Substitutions in an antibody Fv directed at TnpV

The target was the TnpV protein from Bacillota: MRTEPLMNFSYRQGENGMMYPELQISENPQTDRMPVGRYGKLWKEYMMEKHPHRLSELVAQGKVKEVILKVDEEAEQRKERLIQQFLLKQPMPDTEDTMERAGHMNSLTKQAEEIVLDELVMKVR

The starting Fv, its heavy (H:) and light (L:) chains each numbered sequentially, was: VH: QVQLVQSGAEVKKPGASVKVSCKAFGYTFTHGGMHWVRQAPGQGLEWVGWIFPNDGKTRYAQKFQGRVTMTRDTSISTAYMELSRLRSDDTAVYYCARDNTRLDMAIDSWGQGTMVTVSS VL: DIQMTQSPSSVSASVGDRVTIACQASQYISNYLNWYQQRPGKAPQLLIYKASSLASGVPSRFSGSGSGTDFTLTINSLQPEDFATYYCQQSYSASDTFGGGTKLEIK

In silico complex, binder last:
Amino acid sequence: MRTEPLMNFSYRQGENGMMYPELQISENPQTDRMPVGRYGKLWKEYMMEKHPHRLSELVAQGKVKEVILKVDEEAEQRKERLIQQFLLKQPMPDTEDTMERAGHMNSLTKQAEEIVLDELVMKVR
Amino acid sequence: QVQLVQSGAEVKKPGASVKVSCKAFGYTFTHGGMHWVRQAPGQGLEWVGWIFPNDGKTRYAQKFQGRVTMTRDTSISTAYMELSRLRSDDTAVYYCARDNTRLDMAIDSWGQGTMVTVSS
Amino acid sequence: DIQMTQSPSSVSASVGDRVTIACQASQYISNYLNWYQQRPGKAPQLLIYKASSLASGVPSRFSGSGSGTDFTLTINSLQPEDFATYYCQQSYSASDTFGGGTKLEIK
Repeated sequence: MRTEPLMNFSYRQGENGMMYPELQISENPQTDRMPVGRYGKLWKEYMMEKHPHRLSELVAQGKVKEVILKVDEEAEQRKERLIQQFLLKQPMPDTEDTMERAGHMNSLTKQAEEIVLDELVMKVR
Repeated sequence: QVQLVQSGAEVKKPGASVKVSCKAFGYTFTHGGMHWVRQAPGQGLEWVGWIFPNDGKTRYAQKFQGRVTMTRDTSISTAYMELSRLRSDDTAVYYCARDNTRLDMAIDSWGQGTMVTVSS
Repeated sequence: DIQMTQSPSSVSASVGDRVTIACQASQYISNYLNWYQQRPGKAPQLLIYKASSLASGVPSRFSGSGSGTDFTLTINSLQPEDFATYYCQQSYSASDTFGGGTKLEIK
């Protein structure tokens, strides 16, 4: 019996011209494994594509899940801090328009994600 | 390894404009903000403004609002500051300086400075 | 905007002395306070960020403290290369501001 892949990737171009994956994850409800975040999954896919020998070393050491969870934690914490730092220089617009406010936060989140992907996720460990 | 290299000294007359360039090396240009800070001879540091190279958004000190324009060209990792309607009290060294998000947006690298002299 | 007041404006000291420089913000800035050193004819250099964290390569004789509105830079056992001008800077608001500077001179 064939099992489907748990996730699919698409790519977008960031403001710096780099191609970044957009993670779309299909959950498999039959797994008993603790779910991993999207950044840890992206890191593993990056390693499979760009550093397969290093990933094999980590598999042999039994450390892949530990690294995935660390990447998840570091990436989410970094993203949150970046957004707060960006808000200092790029404050929320003085408006009642909820779409304009949401657009501002989406822009800052996108900027933060580009940095996080480059600094922490698409990196060999 | 981070290096900011600025354009050369300028001598201008009152009423003219000046455009100073700052080329960045050794980091991803779109990941850090760029400040412009000036220092008149024998005086302290004065913040002029800030640009985020990623999207080009700017913040200017109120004193310079309406006279300063900060831009960037991400294809050559270069920031620019243009100051118009120059007066003699704009005579100063103008620094570009990048902030570092890993240091909580502190400025951790400065250009060598560009002397702008405004005299009749 | 947020005003940064440094004191003293200048200080004379000898090699080996301890010097303390104060910086006061006109309103609450948490710990978003940075310190810079500027030697004559040179660009400023970051000494301390986030009130108390030493920048890379800065000797341990430099230390920073404070939060809220009152901040201090301390230089223990002055060395000849420490005679320079020191600036505080707040990065709490969208418009940064520098203190007026403290010139540290050889006695």

All structures and binding outcomes described here were predicted by computation, and none was measured.

With L:S91T/L:D96S built into CDR-L3, the Fv was predicted to be a looser partner for the target, so the starting design remained the parent. L:Ser91 had only grazed target Leu88, but L:Asp96 had formed a salt bridge with target Lys89. The mutant could not be placed reliably on the target. Losing the negative charge was a plausible cause, although the substitutions were not tested separately.

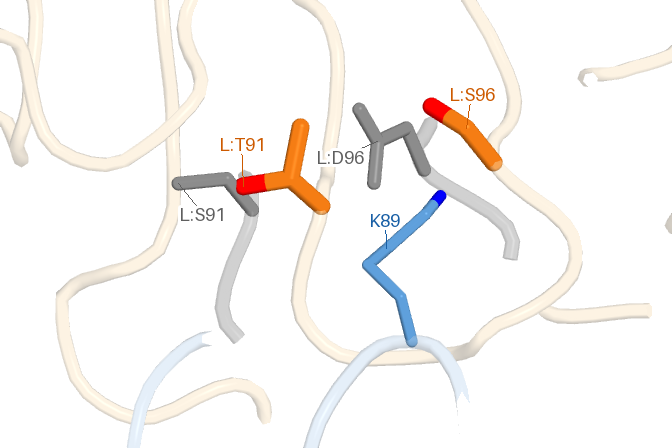
L:D96S and L:S91T are shown near target Lys89, with old side chains in gray, new ones in orange and target residues in blue. These views use one predicted model apiece and draw its polar contacts as dashes; the text counts only contacts that most of the models share.

Predicted affinity fell sharply for H:H31D/L:Y32N, which was discarded. In the parent, H:His31 of CDR-H1 lay against target Ile115 and Asp118, and L:Tyr32 of CDR-L1 against target Leu88. No dependable binding pose emerged for the mutant. An aspartate beside Asp118 may have been repelled, and asparagine may have covered the leucine poorly.

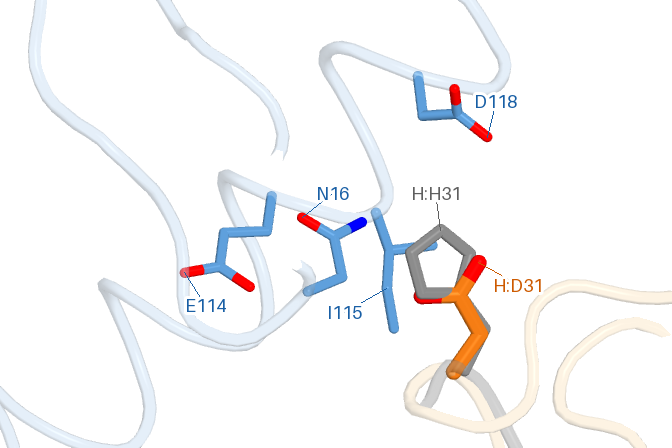
H:H31D is overlaid on the parent's pose near target Asn16, Glu114, Ile115 and Asp118.

After H:D55N/L:A94P, the modelled Fv held the target more tightly, and this mutant became the parent. In CDR-H2, H:Asp55 had hydrogen-bonded to target Gln111, whereas H:Asn55 bonded to target Gln90. In CDR-L3, L:Ala94 had touched target Lys89 and made a backbone hydrogen bond to it, whereas L:Pro94 rested against target Pro91. Either the new polar contact or the nonpolar meeting of proline rings could have improved the fit to this target loop.

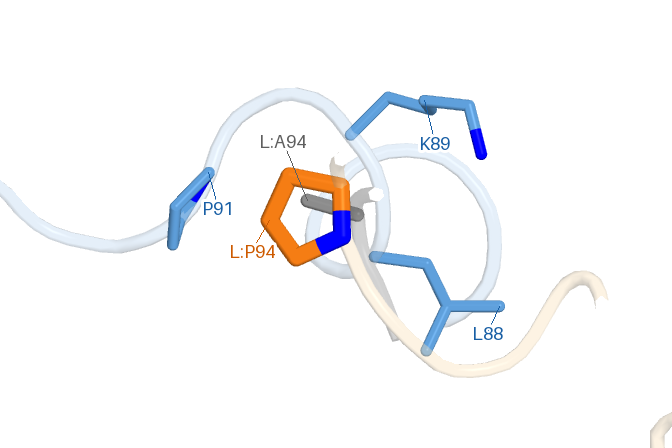
L:A94P is shown with target Leu88, Lys89 and Pro91.

In predicted binding, the CDR-H3 mutant H:R102S/H:M105L was essentially unchanged, and the parent was kept. H:Arg102 had formed a salt bridge with target Glu119 while pressing against the similarly charged target Arg78. Serine hydrogen-bonded to Arg78 instead, so the lost attraction may have been offset by the new bond and reduced repulsion. Leucine at H:105 lay against target Gln85 as methionine had.

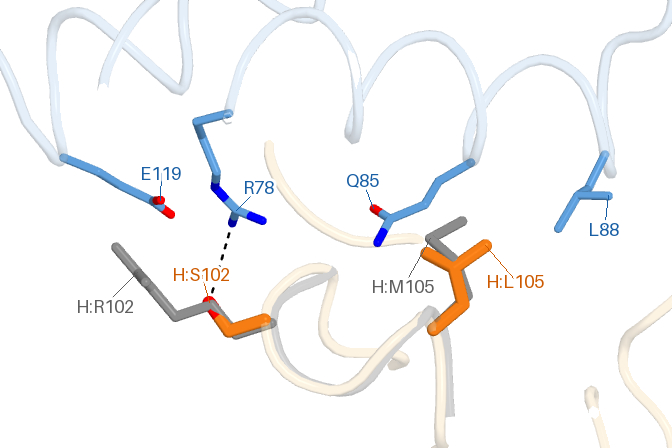
H:R102S and H:M105L are shown with target Arg78, Gln85, Leu88 and Glu119.

Engineering in L:Y32I/L:D96E gave the target a partner of about the same computed affinity, and neither substitution was retained. Isoleucine preserved the tyrosine's contact with target Leu88, and glutamate preserved the salt bridge to target Lys89. This suggested that a nonpolar surface and a negative charge mattered more than the exact side chains. Elsewhere, H:Met105 gained contact with Lys89, L:Ser93 lost a backbone hydrogen bond to it, and L:Lys50 approached the positive charge of target Arg81.

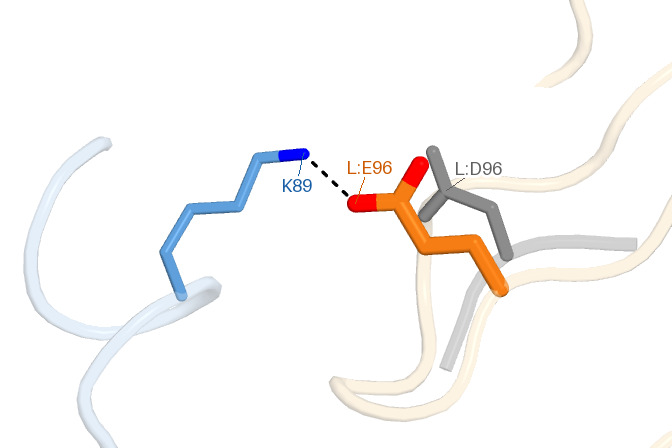
L:D96E is shown with target Lys89.

Predicted affinity rose for H:G33A/L:I29V, which became the parent. Neither position, in CDR-H1 and CDR-L1 respectively, touched the target consistently before or after, so direct contacts did not explain the gain. H:Phe52 shifted from target Gln111 to Lys89 and Gln90, H:Asn54 settled against Gln111, and H:Arg59 lost its hydrogen bond to the Lys89 backbone. A small reshaping of the antibody loops was one possible explanation.

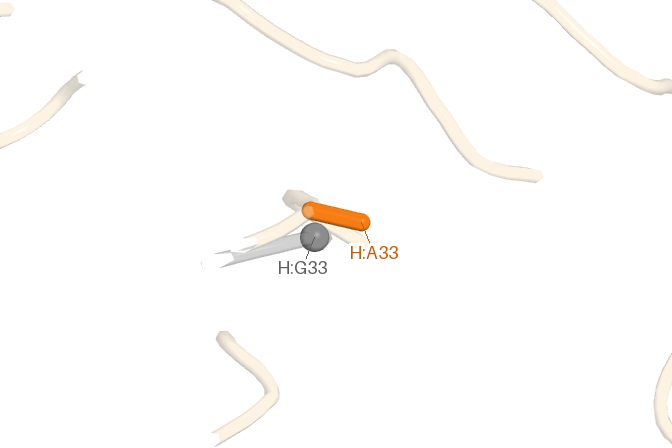
H:G33A is shown with no target residue close enough to be drawn.

After H:N54F/H:K57N in CDR-H2, the Fv was predicted to grip the target more tightly than the parent did, and both substitutions were carried forward. H:Asn54 had touched and hydrogen-bonded to target Gln111, whereas phenylalanine spread across Lys110, Gln111 and Glu114 of that helix. These polar residues have hydrocarbon stems on which a flat ring can rest. H:Lys57 had only brushed target Gln90 and His104, while asparagine hydrogen-bonded to Gln90, so both changes may have contributed.

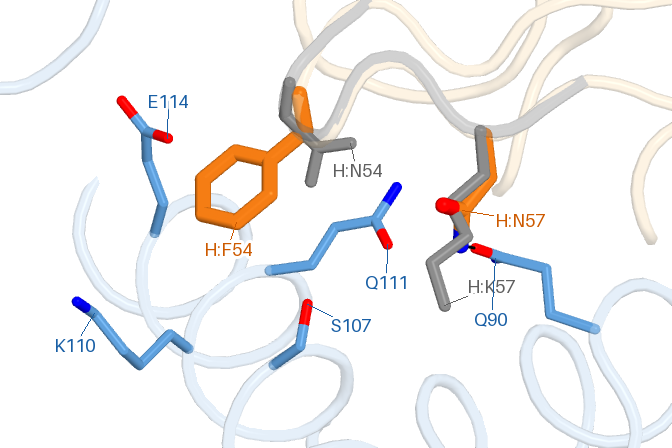
H:N54F and H:K57N are shown with target Gln90, Ser107, Lys110, Gln111 and Glu114, the earlier Fv overlaid on the mutant's pose.

Modelled binding was impaired in H:F54L/L:S93G, and the parent stood. Leucine at H:54 reached target Gln111 but lost Lys110 and Glu114. In CDR-L3, glycine kept the backbone hydrogen bond that L:Ser93 made to target Lys89. The smaller footprint at H:54 seemed the likelier cause, though glycine could also have loosened its loop.

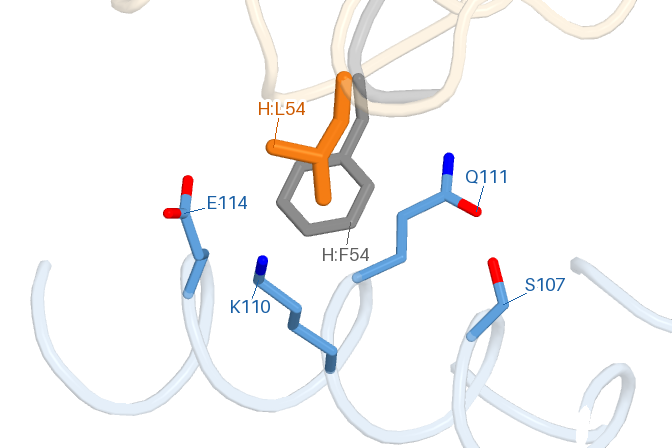
H:F54L is shown with target Ser107, Lys110, Gln111 and Glu114.

With H:T30N/H:F54K introduced, the Fv was expected to be a looser partner, and the mutant was set aside. H:Thr30 in CDR-H1 had rested on target Glu15, whereas asparagine merely skimmed target Glu114. Lysine at H:54 kept contact with target Gln111 and Glu114 and added a salt bridge to the latter, but lost Lys110. The charge pair apparently did not make up for the packing lost at the two positions.

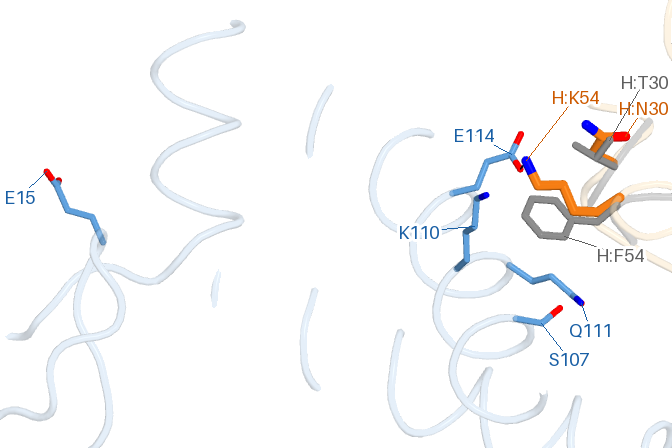
H:F54K and H:T30N are shown with target Glu15, Ser107, Lys110, Gln111 and Glu114.

Computed affinity dropped steeply for H:D104T/L:P94K, which was rejected. H:Asp104 in CDR-H3 had made a salt bridge to target Arg81 and a hydrogen bond to target Gln85, while threonine made no lasting contact. Nearby, H:Thr101 lost its hold on target Arg78 and Leu82, and H:Met105 moved from target Phe86 to Leu88. Lysine at L:94 touched target Lys89 and Pro91 as the parent's proline did, so the contacts pointed mainly to a disturbed CDR-H3.

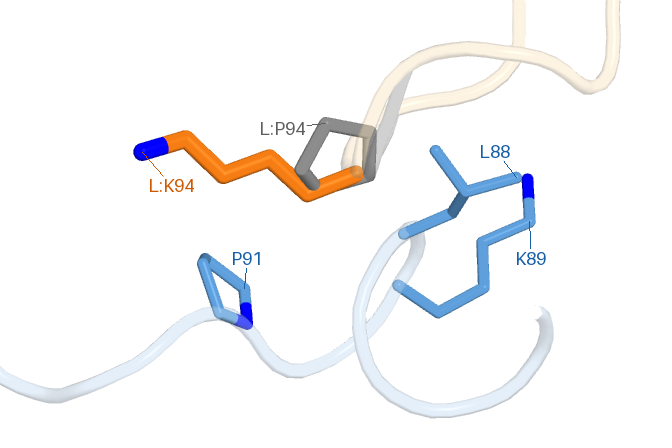
L:P94K is shown with target Leu88, Lys89 and Pro91.

After H:H31W/L:D96Q, the predicted hold on the target was far looser, and the parent was retained. The mutant had no trustworthy pose from which to read new contacts. Tryptophan may have been too bulky for the histidine's place against target Ile115 and Asp118, and neutral glutamine could not reproduce the salt bridge to target Lys89.

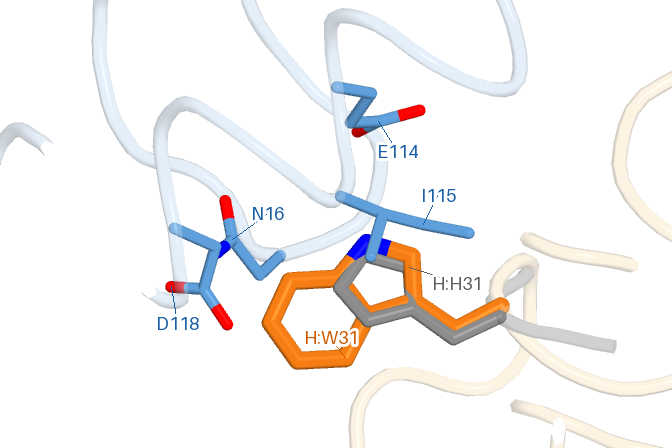
H:H31W is overlaid on the parent's pose near target Asn16, Glu114, Ile115 and Asp118.

In predicted binding, H:D104Y/L:P94Q was weakened, and it was not kept. Tyrosine gave up the aspartate's bonds to target Arg81 and Gln85 and only grazed the latter. Glutamine at L:94 maintained contact with target Lys89 and Pro91. This again suggested a need for the short acidic side chain at H:104, although both mutants lacking it also lacked the rigid L:Pro94.

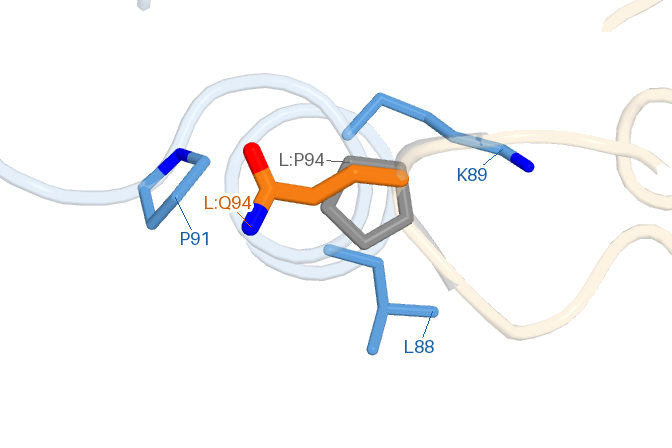
L:P94Q is shown with target Leu88, Lys89 and Pro91.

Building in H:M105L/L:S30D left the modelled Fv about as tight a partner as before, so the parent stayed. H:Met105 had lain against target Phe86, while leucine met target Gln85 and Lys89, apparently an even exchange. H:Arg102 also gained contact with target Arg78. Neither serine nor aspartate at L:30 in CDR-L1 engaged the target consistently.

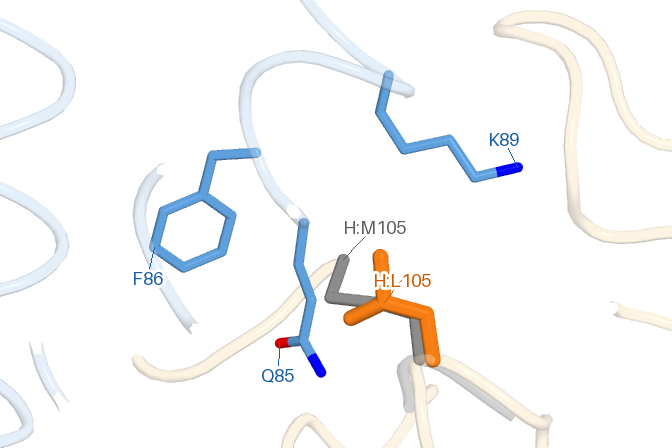
H:M105L is shown with target Gln85, Phe86 and Lys89.

Predicted affinity went down for H:F54G/H:R102S, which was dropped. Glycine lost the ring's contacts with target Lys110, Gln111 and Glu114. Serine again traded the salt bridge with target Glu119 for a hydrogen bond to target Arg78. Because that trade had been tolerated in an earlier mutant, the missing ring was the more probable cause.

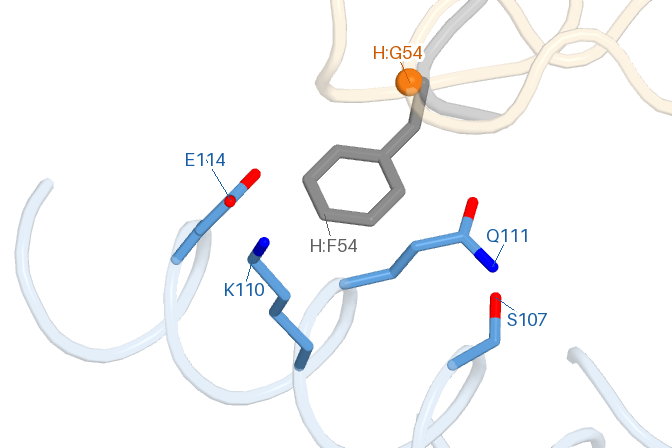
H:F54G is shown with target Ser107, Lys110, Gln111 and Glu114.

After H:F54R/L:S95W, the Fv was computed to hold the target more loosely than the parent, which remained in place. Like lysine, arginine at H:54 touched target Gln111 and Glu114 and formed a salt bridge with Glu114, but missed Lys110. Position L:95 in CDR-L3 made no persistent contact as serine or tryptophan, and H:Met105 shifted from target Phe86 to Lys89. A positive charge again appeared to be a poor substitute for the ring.

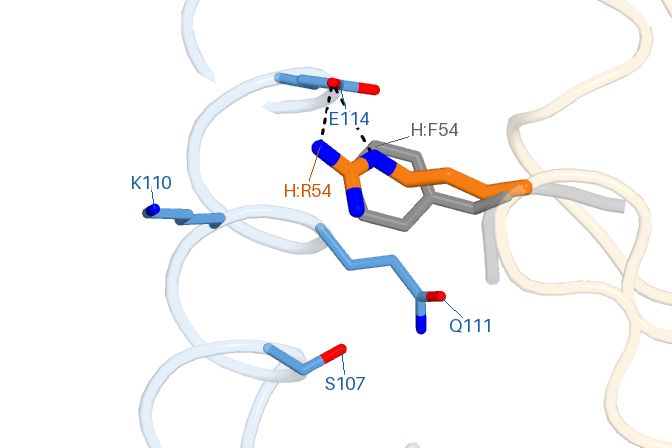
H:F54R is shown with target Ser107, Lys110, Gln111 and Glu114.

The best design carried H:G33A/H:N54F/H:D55N/H:K57N and L:I29V/L:A94P. It had a confidently modelled interface and was predicted to bind far better than the starting Fv: VH: QVQLVQSGAEVKKPGASVKVSCKAFGYTFTHGAMHWVRQAPGQGLEWVGWIFPFNGNTRYAQKFQGRVTMTRDTSISTAYMELSRLRSDDTAVYYCARDNTRLDMAIDSWGQGTMVTVSS VL: DIQMTQSPSSVSASVGDRVTIACQASQYVSNYLNWYQQRPGKAPQLLIYKASSLASGVPSRFSGSGSGTDFTLTINSLQPEDFATYYCQQSYSPSDTFGGGTKLEIK

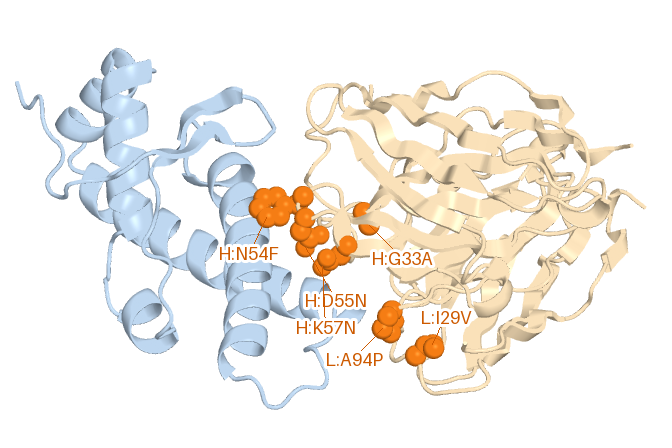
The whole final complex is shown with the target in pale blue, the Fv in pale orange and the side chains that differ from the start as orange spheres.

On the target's helices, the predictions favored phenylalanine at H:54, spanning Lys110, Gln111 and Glu114, and aspartate at H:104, pairing with Arg81 and Gln85. They also favored keeping H:His31 against Ile115 and Asp118, and H:Thr101 against Arg78, Leu82 and Phe86. Around target Lys89 and the following loop, they favored an acid at L:96 for the lysine, asparagines at H:55 and H:57 for Gln90, and proline at L:94 for Pro91, supported by the rings of H:Trp50 and H:Phe52 and by CDR-L3 backbone hydrogen bonds. H:Ala33 and L:Val29 were favored together, probably through indirect effects. There was room for tyrosine or isoleucine at L:32 against target Leu88, arginine or serine at H:102, and methionine or leucine at H:105.

The predictions disfavored mutants that removed the charge at L:96 or H:104, put aspartate or tryptophan at H:31, or replaced the H:54 ring with glycine, leucine or a basic residue, even when a new salt bridge formed. Because every mutant carried two substitutions, these single-position preferences remained inferences, best supported where different pairs told the same story.